The target is an HTH arsR-type domain-containing protein from Alphaproteobacteria.

Target sequence: MSEPADPRPDPDSVDALSDQVSEVCATLRAMANETRLRILCELFDGEMPVNQIAEAVNQSLSAVSQHLSKLKAEGLVASRRDGQAIFYRSTGGVGTAVIETLCKFYDQ

Starting antibody Fv, numbered sequentially along each chain: VH: EVQLVQSGAEVKKPGSSVKVSCKASGYTFTFHGIHWVRQAPGQGLEWIGEIGPRQGFTKYNQKFKDRATLTVDKSTSTAYMELSSLRSEDTAVYYCARALLLGDGFLLDVWGQGTLVTVSS VL: DIQMTQSPSSVSASVGDRVTITCKASQSIDDDLAWYQQKPGKSPKLLIYKTNNLASGVPSRFSDSGSGTDFTLTISSLQPEDFATYFCQQYYWVHWTFGGGTKVEIK

Structure prediction before any mutation:
């Protein structure tokens, strides 16, 4: 177990981030919803069809479908068709990194 | 270091069952799916199925759907594969492997050492 | 299910040779193909995925090409540690399938 990391970001990284504030905010807004965060957490360990996602987050199919559409529009999830079913998966990127950080922070 | 450590080799009789364990360490168990793949002696690789540890959602190769059961124990970060009604053609090395999301697909980046299951009378 | 057919089943080569292995899918898998290396008595190791995305620690002499149904793994200059069996794998469809493998042997 290494020493605890300093949580403060590097000043040069903060300067680079400020140049992309609009894009960063769009990503954060897409993630700033209890159901959408729960959906993203469920997609860490594999792709899932919409009905299984809805069951996992205890929401209606139509509500989850609308949340997935919003996440997809922001590039946080992707979908593929398998017969009549549509499967969703995480796209990895910054959204996954944020969720990983949040999960580690709140996992005791 | 990410590791998957499997249970030891087993010798089984036809008609019996085997349960292979796969202990994960070095990463957050619920962030990654676990896949099971087997390799008969001198043969290629055959995908058995996968399990997502968060909800226990499973997908199986149709060939194994009636005989294989994949489970997890989140408290011990351990995945299990049970194969029932064993036949001699089930003699193989059974691997667990961790799925890592790379780009827009899940790929098997870390593999267990393999568990030889021998089915003989 | 999508069948993956590898050829050749084995190839004899010398250190320094260029080695080419092919993998054919029974239907289009776009570029959702991965290659694995397996040495005798060892677990498979991920090499390449989704066309020329090298896994961590994989040397640049490994490359692949193709999309749709026809795929090729190339080792540009074979090294002693490259004598192994190579498997392709599609991850396009729900039921993942592997090719039969290609054994690269010392000549």
């Amino acid at each position: 177990m290494s020493e605890p990391a300093d949580p403060r970001p590097d000043p040069d990284s903060v300067d680079a981030l400020s140049d992309q504030v609009s894009e960063v905010c769009a990503t954060l807004r897409a993630m700033a919803n209890e159901t959408r965060l729960r959906i993203l957490c469920e997609l860490f360990d594999g792709e899932m069809p919409v009905n299984q996602i809805a069951e996992a987050v205890n929401q209606s199919l139509s509500a989850v479908s609308q949340h997935l559409s919003k996440l997809k529009a922001e590039g946080l999830v992707a979908s593929r068709r398998d017969g009549q079913a549509i499967f969703y998966r995480s796209t990895g990127g910054v959204g996954t990194a944020v969720i990983e950080t949040l999960c580690k922070f709140y996992d005791q | 270091e990410v590791q998957l450590v499997q249970s030891g080799a087993e010798v089984k009789k036809p008609g019996s069952s085997v349960k292979v364990s796969c202990k994960a360490s070095g990463y957050t168990f619920t962030f990654h799916g676990i896949h099971w793949v087997r390799q008969a002696p001198g043969q290629g690789l055959e995908w058995i199925g996968e399990i997502g540890p968060r909800q226990g959602f499973t997908k199986y190769n149709q060939k194994f759907k009636d005989r294989a059961t994949l489970t997890v124990d989140k408290s011990t970060s351990t995945a299990y594969m049970e194969l029932s009604s064993l036949r001699s053609e089930d003699t193989a090395v059974y691997y667990c492997a961790r799925a890592l999301l790379l780009g827009d697909g899940f790929l098997l980046d870390v593999w267990g050492q393999g568990t030889l299951v021998t089915v003989s009378s | 299910d999508i069948q993956m057919t590898q050829s050749p089943s084995s190839v004899s080569a010398s250190v320094g040779d260029r080695v080419t292995i092919t993998c054919k899918a029974s239907q289009s898998i776009d570029d959702d193909l991965a290659w694995y290396q397996q040495k005798p008595g060892k677990s498979p190791k991920l090499l390449i995925y989704k066309t020329n995305n090298l896994a961590s620690g994989v040397p640049s002499r490994f490359s692949d090409s193709g999309s749709g149904t026809d795929f090729t793994l190339t080792i540009s200059s074979l090294q002693p540690e490259d004598f192994a069996t190579y498997f392709c794998q599609q991850y396009y469809w729900v039921h993942w399938t592997f090719g039969g493998g290609t054994k690269v042997e010392i000549k």

Every structure here is computed, and every verdict on binding rests on a predicted interface score rather than a measurement.

What happens with VH Gly33→Tyr/Phe57→Leu/Gly103→Val? Phe57 rests on target Pro49 and Gln52, while the glycines graze target Asp45 and Thr91, respectively.

Predicted affinity is lower, and no reliable pose emerges. The glycine sites may lack room for larger side chains.

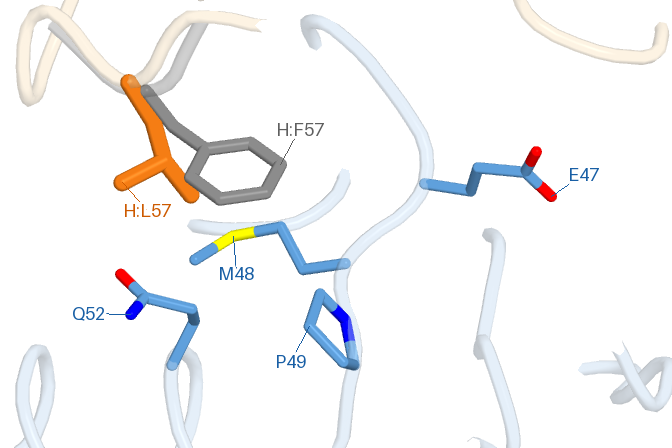
VH Phe57→Leu, overlaid on the earlier pose, with the old side chain gray, the new one orange and target residues, including Pro49 and Gln52, blue. Throughout, dashed lines are the polar contacts of just the one model drawn; a bond that most other predictions lack is treated as absent in the text.

How does VH Gln55→Arg fare with VL Trp93→Ser/Val94→Asn? Gln55 hydrogen-bonds to target Glu42 and touches Ala56, and both VL residues lie against target Asp82.

The variant is inferior by the score. Its placement is uncertain, so contacts cannot explain why.

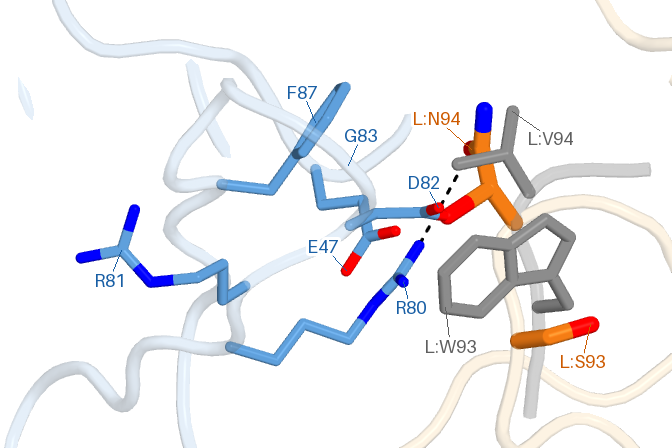
VL Trp93→Ser/Val94→Asn near target Arg80, Asp82 and Phe87.

What about VH Thr28→Gln/Arg54→Ser? Thr28 has no steady partner, while Arg54 forms a salt bridge with target Glu42 and hydrogen bonds with Cys41 and Asp45.

Predicted affinity drops, with no dependable pose. Losing the positive charge beside an acidic patch is a plausible cause.

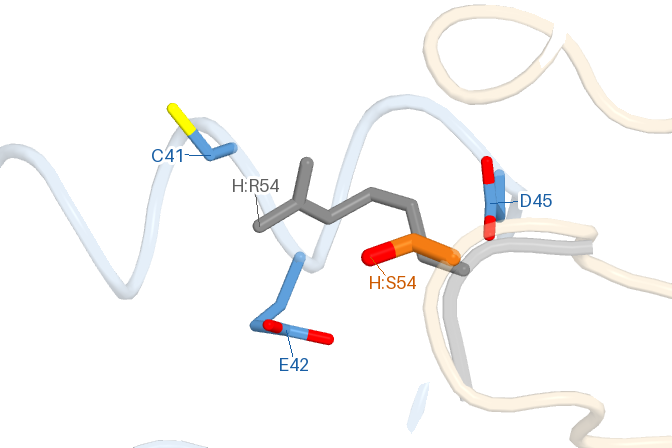
VH Arg54→Ser near target Cys41, Glu42 and Asp45.

Where does VH Phe31→Leu/Gln55→Asn/Leu101→His lead? Phe31 sits against target Phe44, Glu100 and Cys103, Gln55 bonds to target Glu42, and Leu101 meets target Ser90 and Gly92.

The result is inferior by the score and cannot be placed confidently. Shorter reach or poorer nonpolar packing could be responsible.

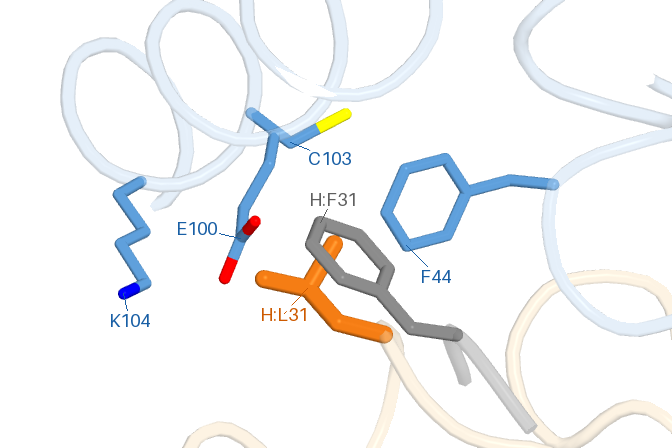
VH Phe31→Leu near target Phe44, Glu100 and Cys103.

What follows from VH Gly52→Leu/Pro53→Thr? Gly52 only brushes target Asp45, and Pro53 leans on it.

Predicted affinity is much higher, and both edits are carried forward. Leu52 covers target Asp45, Gly46 and Met48, the Thr53 backbone hydrogen-bonds to Asp45, and VH Phe57 shifts from target Pro49 to Glu55. Leucine probably fills a gap, while replacing proline frees a backbone NH, though neither edit is tested alone.

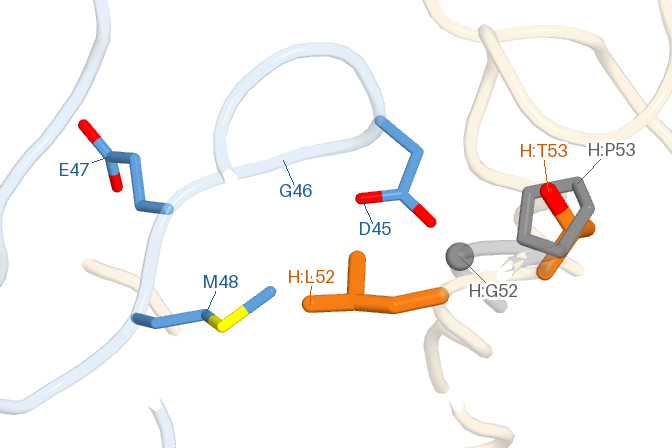
VH Gly52→Leu/Pro53→Thr near target Asp45, Gly46 and Met48.

How does this design respond to VH Leu52→Phe with VL Tyr92→Asn? Leu52 lies along the target's Asp45 loop, and the Tyr92 backbone bonds to target Arg80.

It becomes far inferior by the score. Phe52 adds target Glu47 to its contacts and Asn92 keeps the bond, but VH Arg54 and Lys59 lose packing on target Asp45 and Phe87, respectively. The larger ring may displace its neighbours, or the tyrosine may be missed.

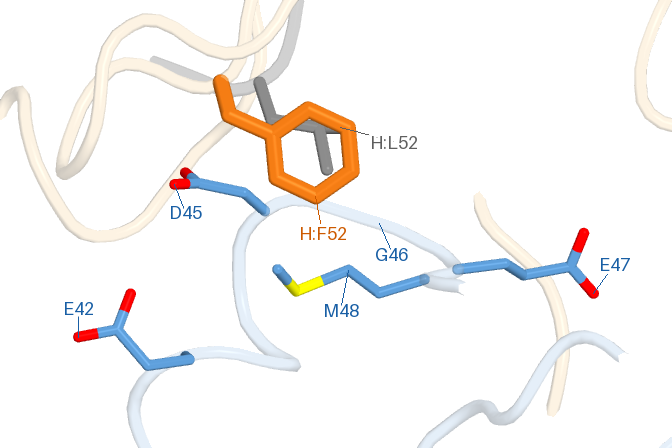
VH Leu52→Phe near target Asp45, Glu47 and Met48.

What does VH Leu52→Asn/Gly105→Arg/Phe106→His do? Leu52 covers that same loop, Phe106 spans target Phe44 through Glu47, and Gly105 has no stable contact.

Predicted affinity falls sharply, leaving no trustworthy pose. Polar replacements may cover the loop poorly, or arginine may distort CDR-H3.

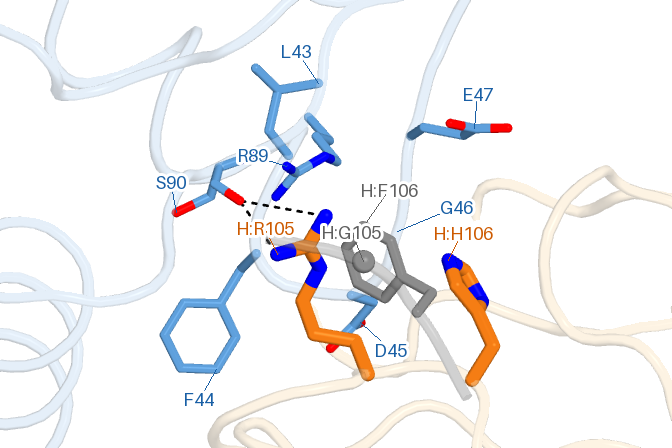
VH Gly105→Arg/Phe106→His near target Phe44, Glu47 and Arg89.

And VH Asp104→Leu with VL Asp32→Trp/Tyr92→Phe? Asp104 holds target Arg89 by a salt bridge and a backbone hydrogen bond, Tyr92 bonds to target Arg80, and Asp32 has no regular partner.

This round is far inferior by the score, and its pose is unresolved. All three edits remove polar groups, but their effects cannot be separated.

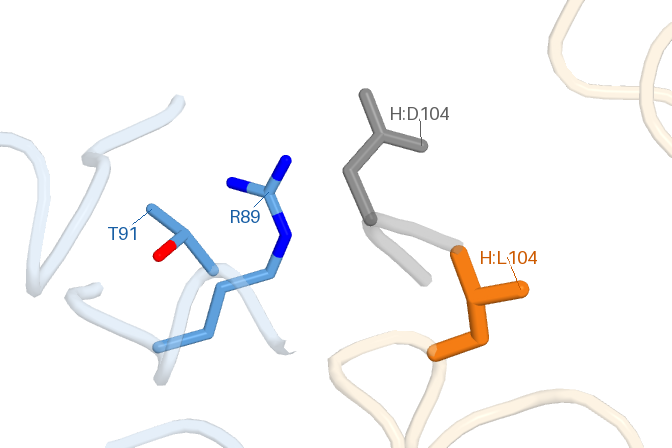
VH Asp104→Leu, overlaid on the earlier pose, near target Arg89 and Thr91.

What comes of VL Tyr91→Arg/Tyr92→Leu? Tyr91 skims target Arg80, to which the Tyr92 backbone bonds.

Predicted affinity is lower. Leu92 retains the bond, Arg91 finds no lasting contact, and VH Asp104 loses its salt bridge to target Arg89. A positive charge near the target's arginines may be unwelcome, or the rings may support CDR-L3.

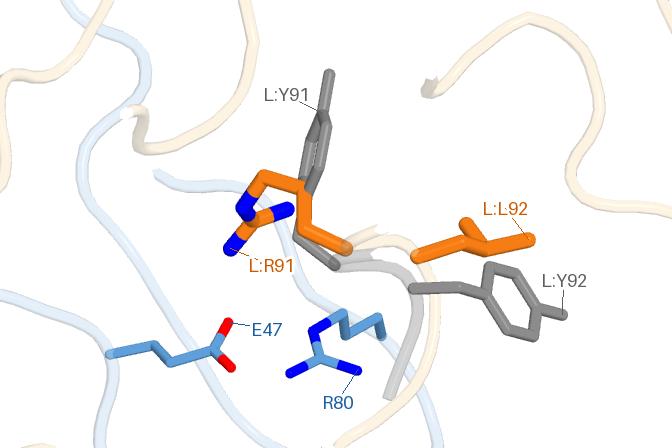
VL Tyr91→Arg/Tyr92→Leu near target Glu47 and Arg80.

How do VH Phe57→Tyr/Asp104→Ser and VL Trp93→Ser compare with the best design so far? Phe57 touches target Met48, Gln52 and Glu55, Asp104 pairs with target Arg89, and Trp93 rests on target Asp82.

Predicted affinity is about the same, and the edits are not kept. Tyr57 trades target Glu55 for Pro49 and Phe87, Ser93 grazes target Arg80, and Ser104 preserves the backbone bond to Arg89. The salt bridge therefore seems dispensable.

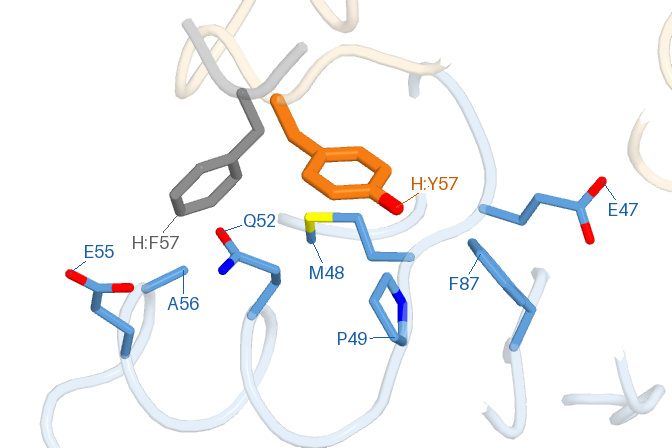
VH Phe57→Tyr near target Met48, Pro49, Gln52 and Phe87.

What if VH Phe31→Lys/Leu52→Arg joins VL Val94→Tyr? Phe31 meets target Glu100, Cys103 and Lys104, Leu52 covers the target's Asp45 loop, and Val94 touches target Asp82 and Phe87.

By the score this is far inferior, with no credible pose. Despite the nearby acids, the two VH sites may need nonpolar packing more than charge.

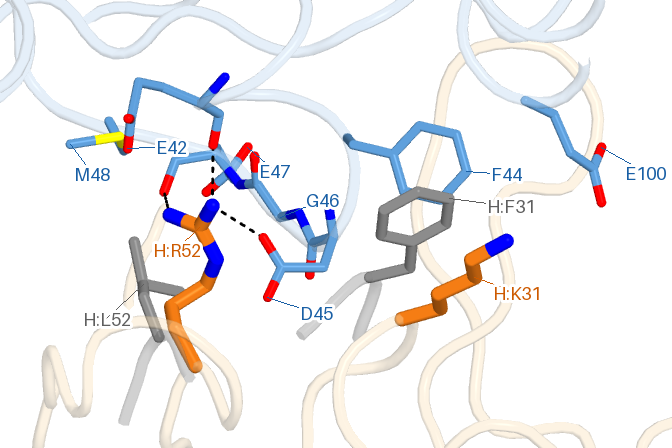
VH Phe31→Lys/Leu52→Arg near target Phe44, Asp45 and Glu100.

What is the effect of VH Phe31→Tyr/Phe106→Thr with VL Tyr91→Trp? Phe31 lies on the target's Cys103 helix, Phe106 spans target Phe44 through Glu47, and Tyr91 just reaches target Arg80.

Predicted affinity is much lower, and the geometry is uncertain. Threonine may be too small to replace the ring, though either enlarged aromatic could also clash.

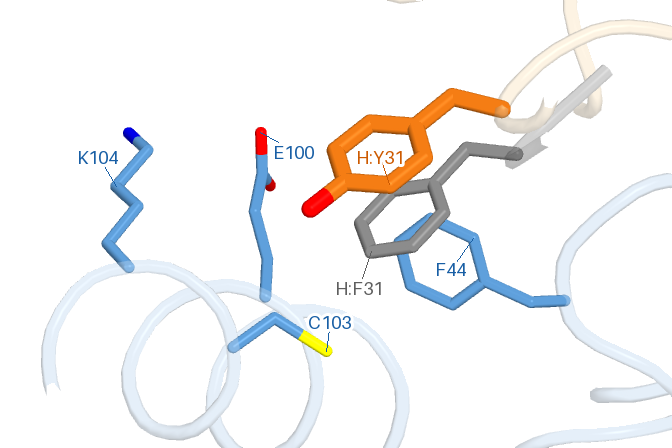
VH Phe31→Tyr near target Phe44, Cys103 and Lys104.

How do VH Phe57→Tyr and VL Trp93→Ser behave as a pair? Phe57 contacts target Met48, Gln52 and Glu55, and Trp93 contacts target Asp82.

They are roughly level by the score and are set aside. Tyr57 rests on target Pro49 and Gln52, and Ser93 hydrogen-bonds to Asp82, suggesting that a polar contact can stand in for tryptophan's bulk.

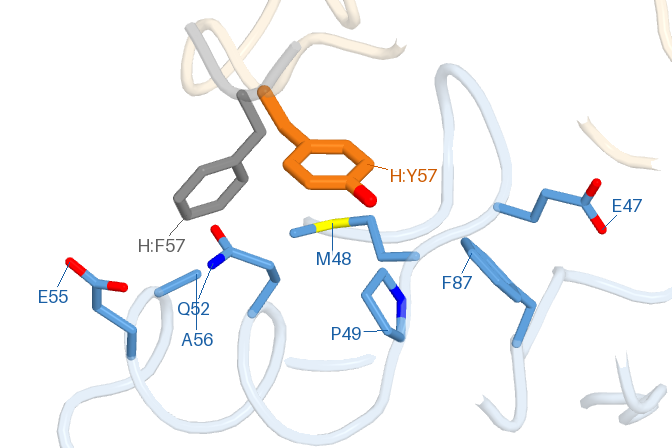
VH Phe57→Tyr near target Pro49 and Gln52.

What about VH Arg54→Lys with VL Trp93→Lys/His95→Lys? Arg54 forms salt bridges with target Glu42 and Asp107, Trp93 leans on target Asp82, and His95 has no steady contact.

The variant is superior by the score and becomes the best design so far. Lys54 keeps the Glu42 bridge and the backbone bond to target Asp45 but loses Asp107. Lys93 forms a salt bridge with Asp82, which Lys95 brushes, while VH Asp104 loses its bridge to target Arg89. Charge pairing at Asp82 may explain the gain, although no edit is isolated.

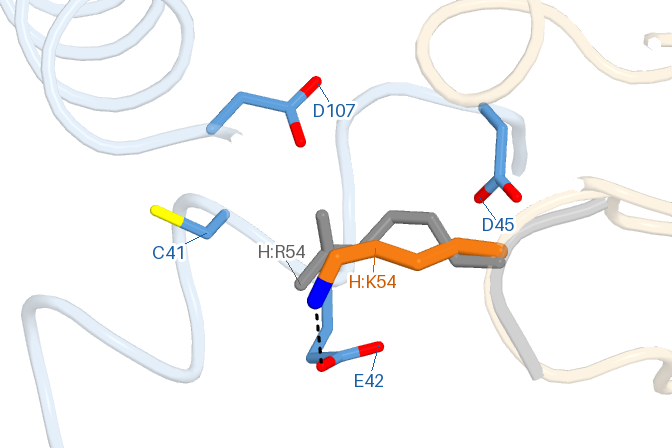
VH Arg54→Lys near target Glu42, Asp45 and Asp107.

Where does VH Phe31→Met/Gly33→Met/Phe106→Leu take this design? Phe31 touches target Phe44 and the Cys103 helix, Gly33 bonds backbone to backbone with target Asp45, and Phe106 meets target Gly46, Glu47 and Arg89.

Predicted affinity is far lower, without a convincing pose. A side chain at VH position 33 may block close approach, and the lost rings may matter too.

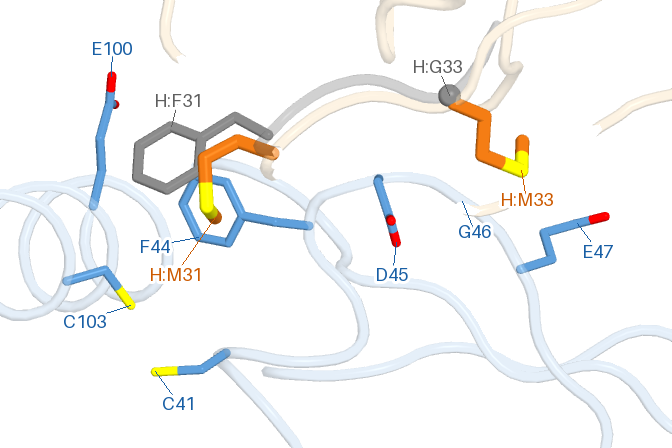
VH Phe31→Met/Gly33→Met, overlaid on the earlier pose, near target Phe44, Asp45 and Cys103.

How does VH Phe31→Leu/Lys54→Arg turn out? Phe31 contacts target Phe44, Glu100, Cys103 and Lys104, and Lys54 pairs with target Glu42.

It is inferior by the score. Leu31 keeps the same partners and Arg54 regains target Asp107, so the contacts offer no clear explanation. Leucine may simply fill the site less well.

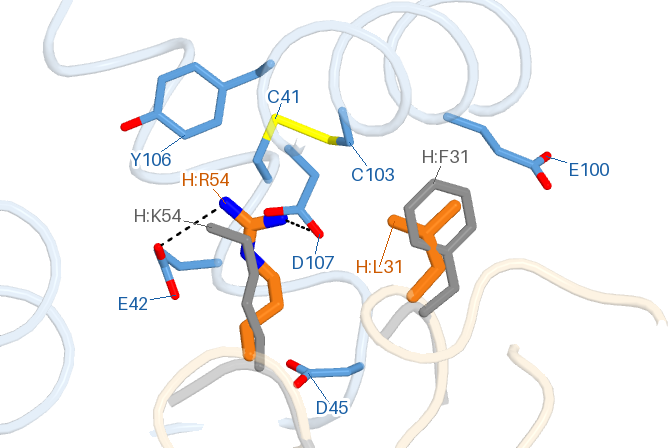
VH Phe31→Leu/Lys54→Arg near target Glu42, Cys103 and Asp107.

What results from VH Phe31→His/Leu52→Gly with VL Tyr92→Asp? Phe31 sits by target Phe44 and Cys103, Leu52 covers the target's Asp45 loop, and Tyr92 bonds to target Arg80.

Predicted affinity drops steeply, and the pose is unreliable. Removing leucine probably reopens a gap, with the other edits perhaps adding to the loss.

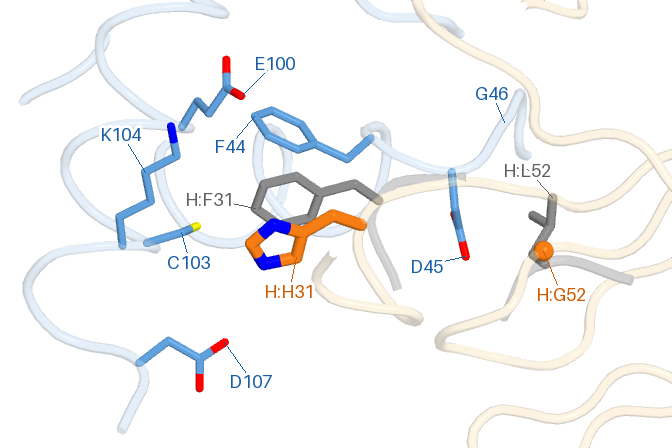
VH Phe31→His/Leu52→Gly near target Phe44, Asp45 and Cys103.

What does VH Phe57→Tyr/Asp104→Ser/Gly105→Phe bring? Phe57 touches target Met48, Gln52 and Glu55, the Asp104 backbone bonds to target Arg89, and Gly105 has no consistent partner.

The variant is far inferior by the score and has no settled pose. The first two edits are tolerated in an earlier background, so suspicion falls on Phe105, where the loop may need glycine's flexibility.

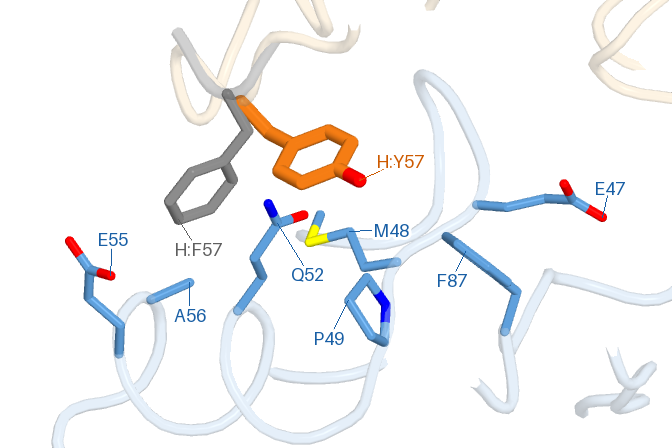
VH Phe57→Tyr, overlaid on the earlier pose, near target Met48, Gln52 and Glu55.

The best design overall carries VH Gly52→Leu/Pro53→Thr/Arg54→Lys and VL Trp93→Lys/His95→Lys. Its modelled interface is confident, and its predicted affinity is much higher than that of the start.

Final sequence: VH: EVQLVQSGAEVKKPGSSVKVSCKASGYTFTFHGIHWVRQAPGQGLEWIGEILTKQGFTKYNQKFKDRATLTVDKSTSTAYMELSSLRSEDTAVYYCARALLLGDGFLLDVWGQGTLVTVSS VL: DIQMTQSPSSVSASVGDRVTITCKASQSIDDDLAWYQQKPGKSPKLLIYKTNNLASGVPSRFSDSGSGTDFTLTISSLQPEDFATYFCQQYYKVKWTFGGGTKVEIK

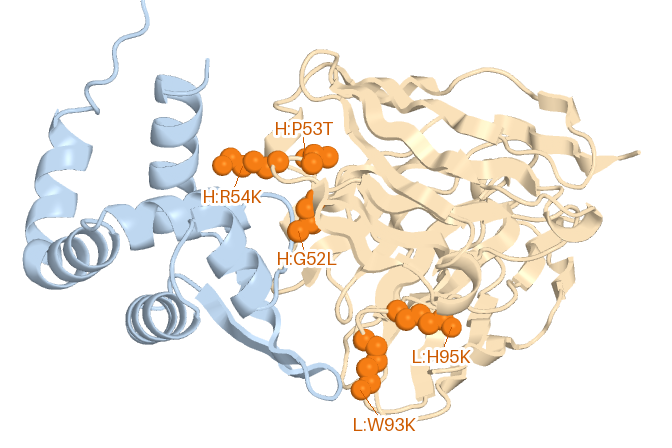
The final complex, with the target pale blue, the binder pale orange and side chains that differ from the start as orange spheres.

The predictions favor a binder that closely covers the target loop from Phe44 to Met48, with leucine at VH 52, phenylalanines at VH 31 and 106, and backbone hydrogen bonds to target Asp45 from VH Gly33, Thr53 and Lys54. Around this core, they favor positive side chains facing acids: VH Lys54 at target Glu42 and VL Lys93 at target Asp82. VH 104 and VL 92 hold target Arg89 and Arg80 through their backbones. Serine appears acceptable at VH 104, as does tyrosine at VH 57, whereas every variant replacing VL Tyr92 fares worse.

The predictions argue against bulk at VH Gly33, Gly103 and Gly105, against replacing VH Phe31, Leu52 or Phe106, and against removing the charge at VH 54. Each of these preferences is inferred from edits made in combination.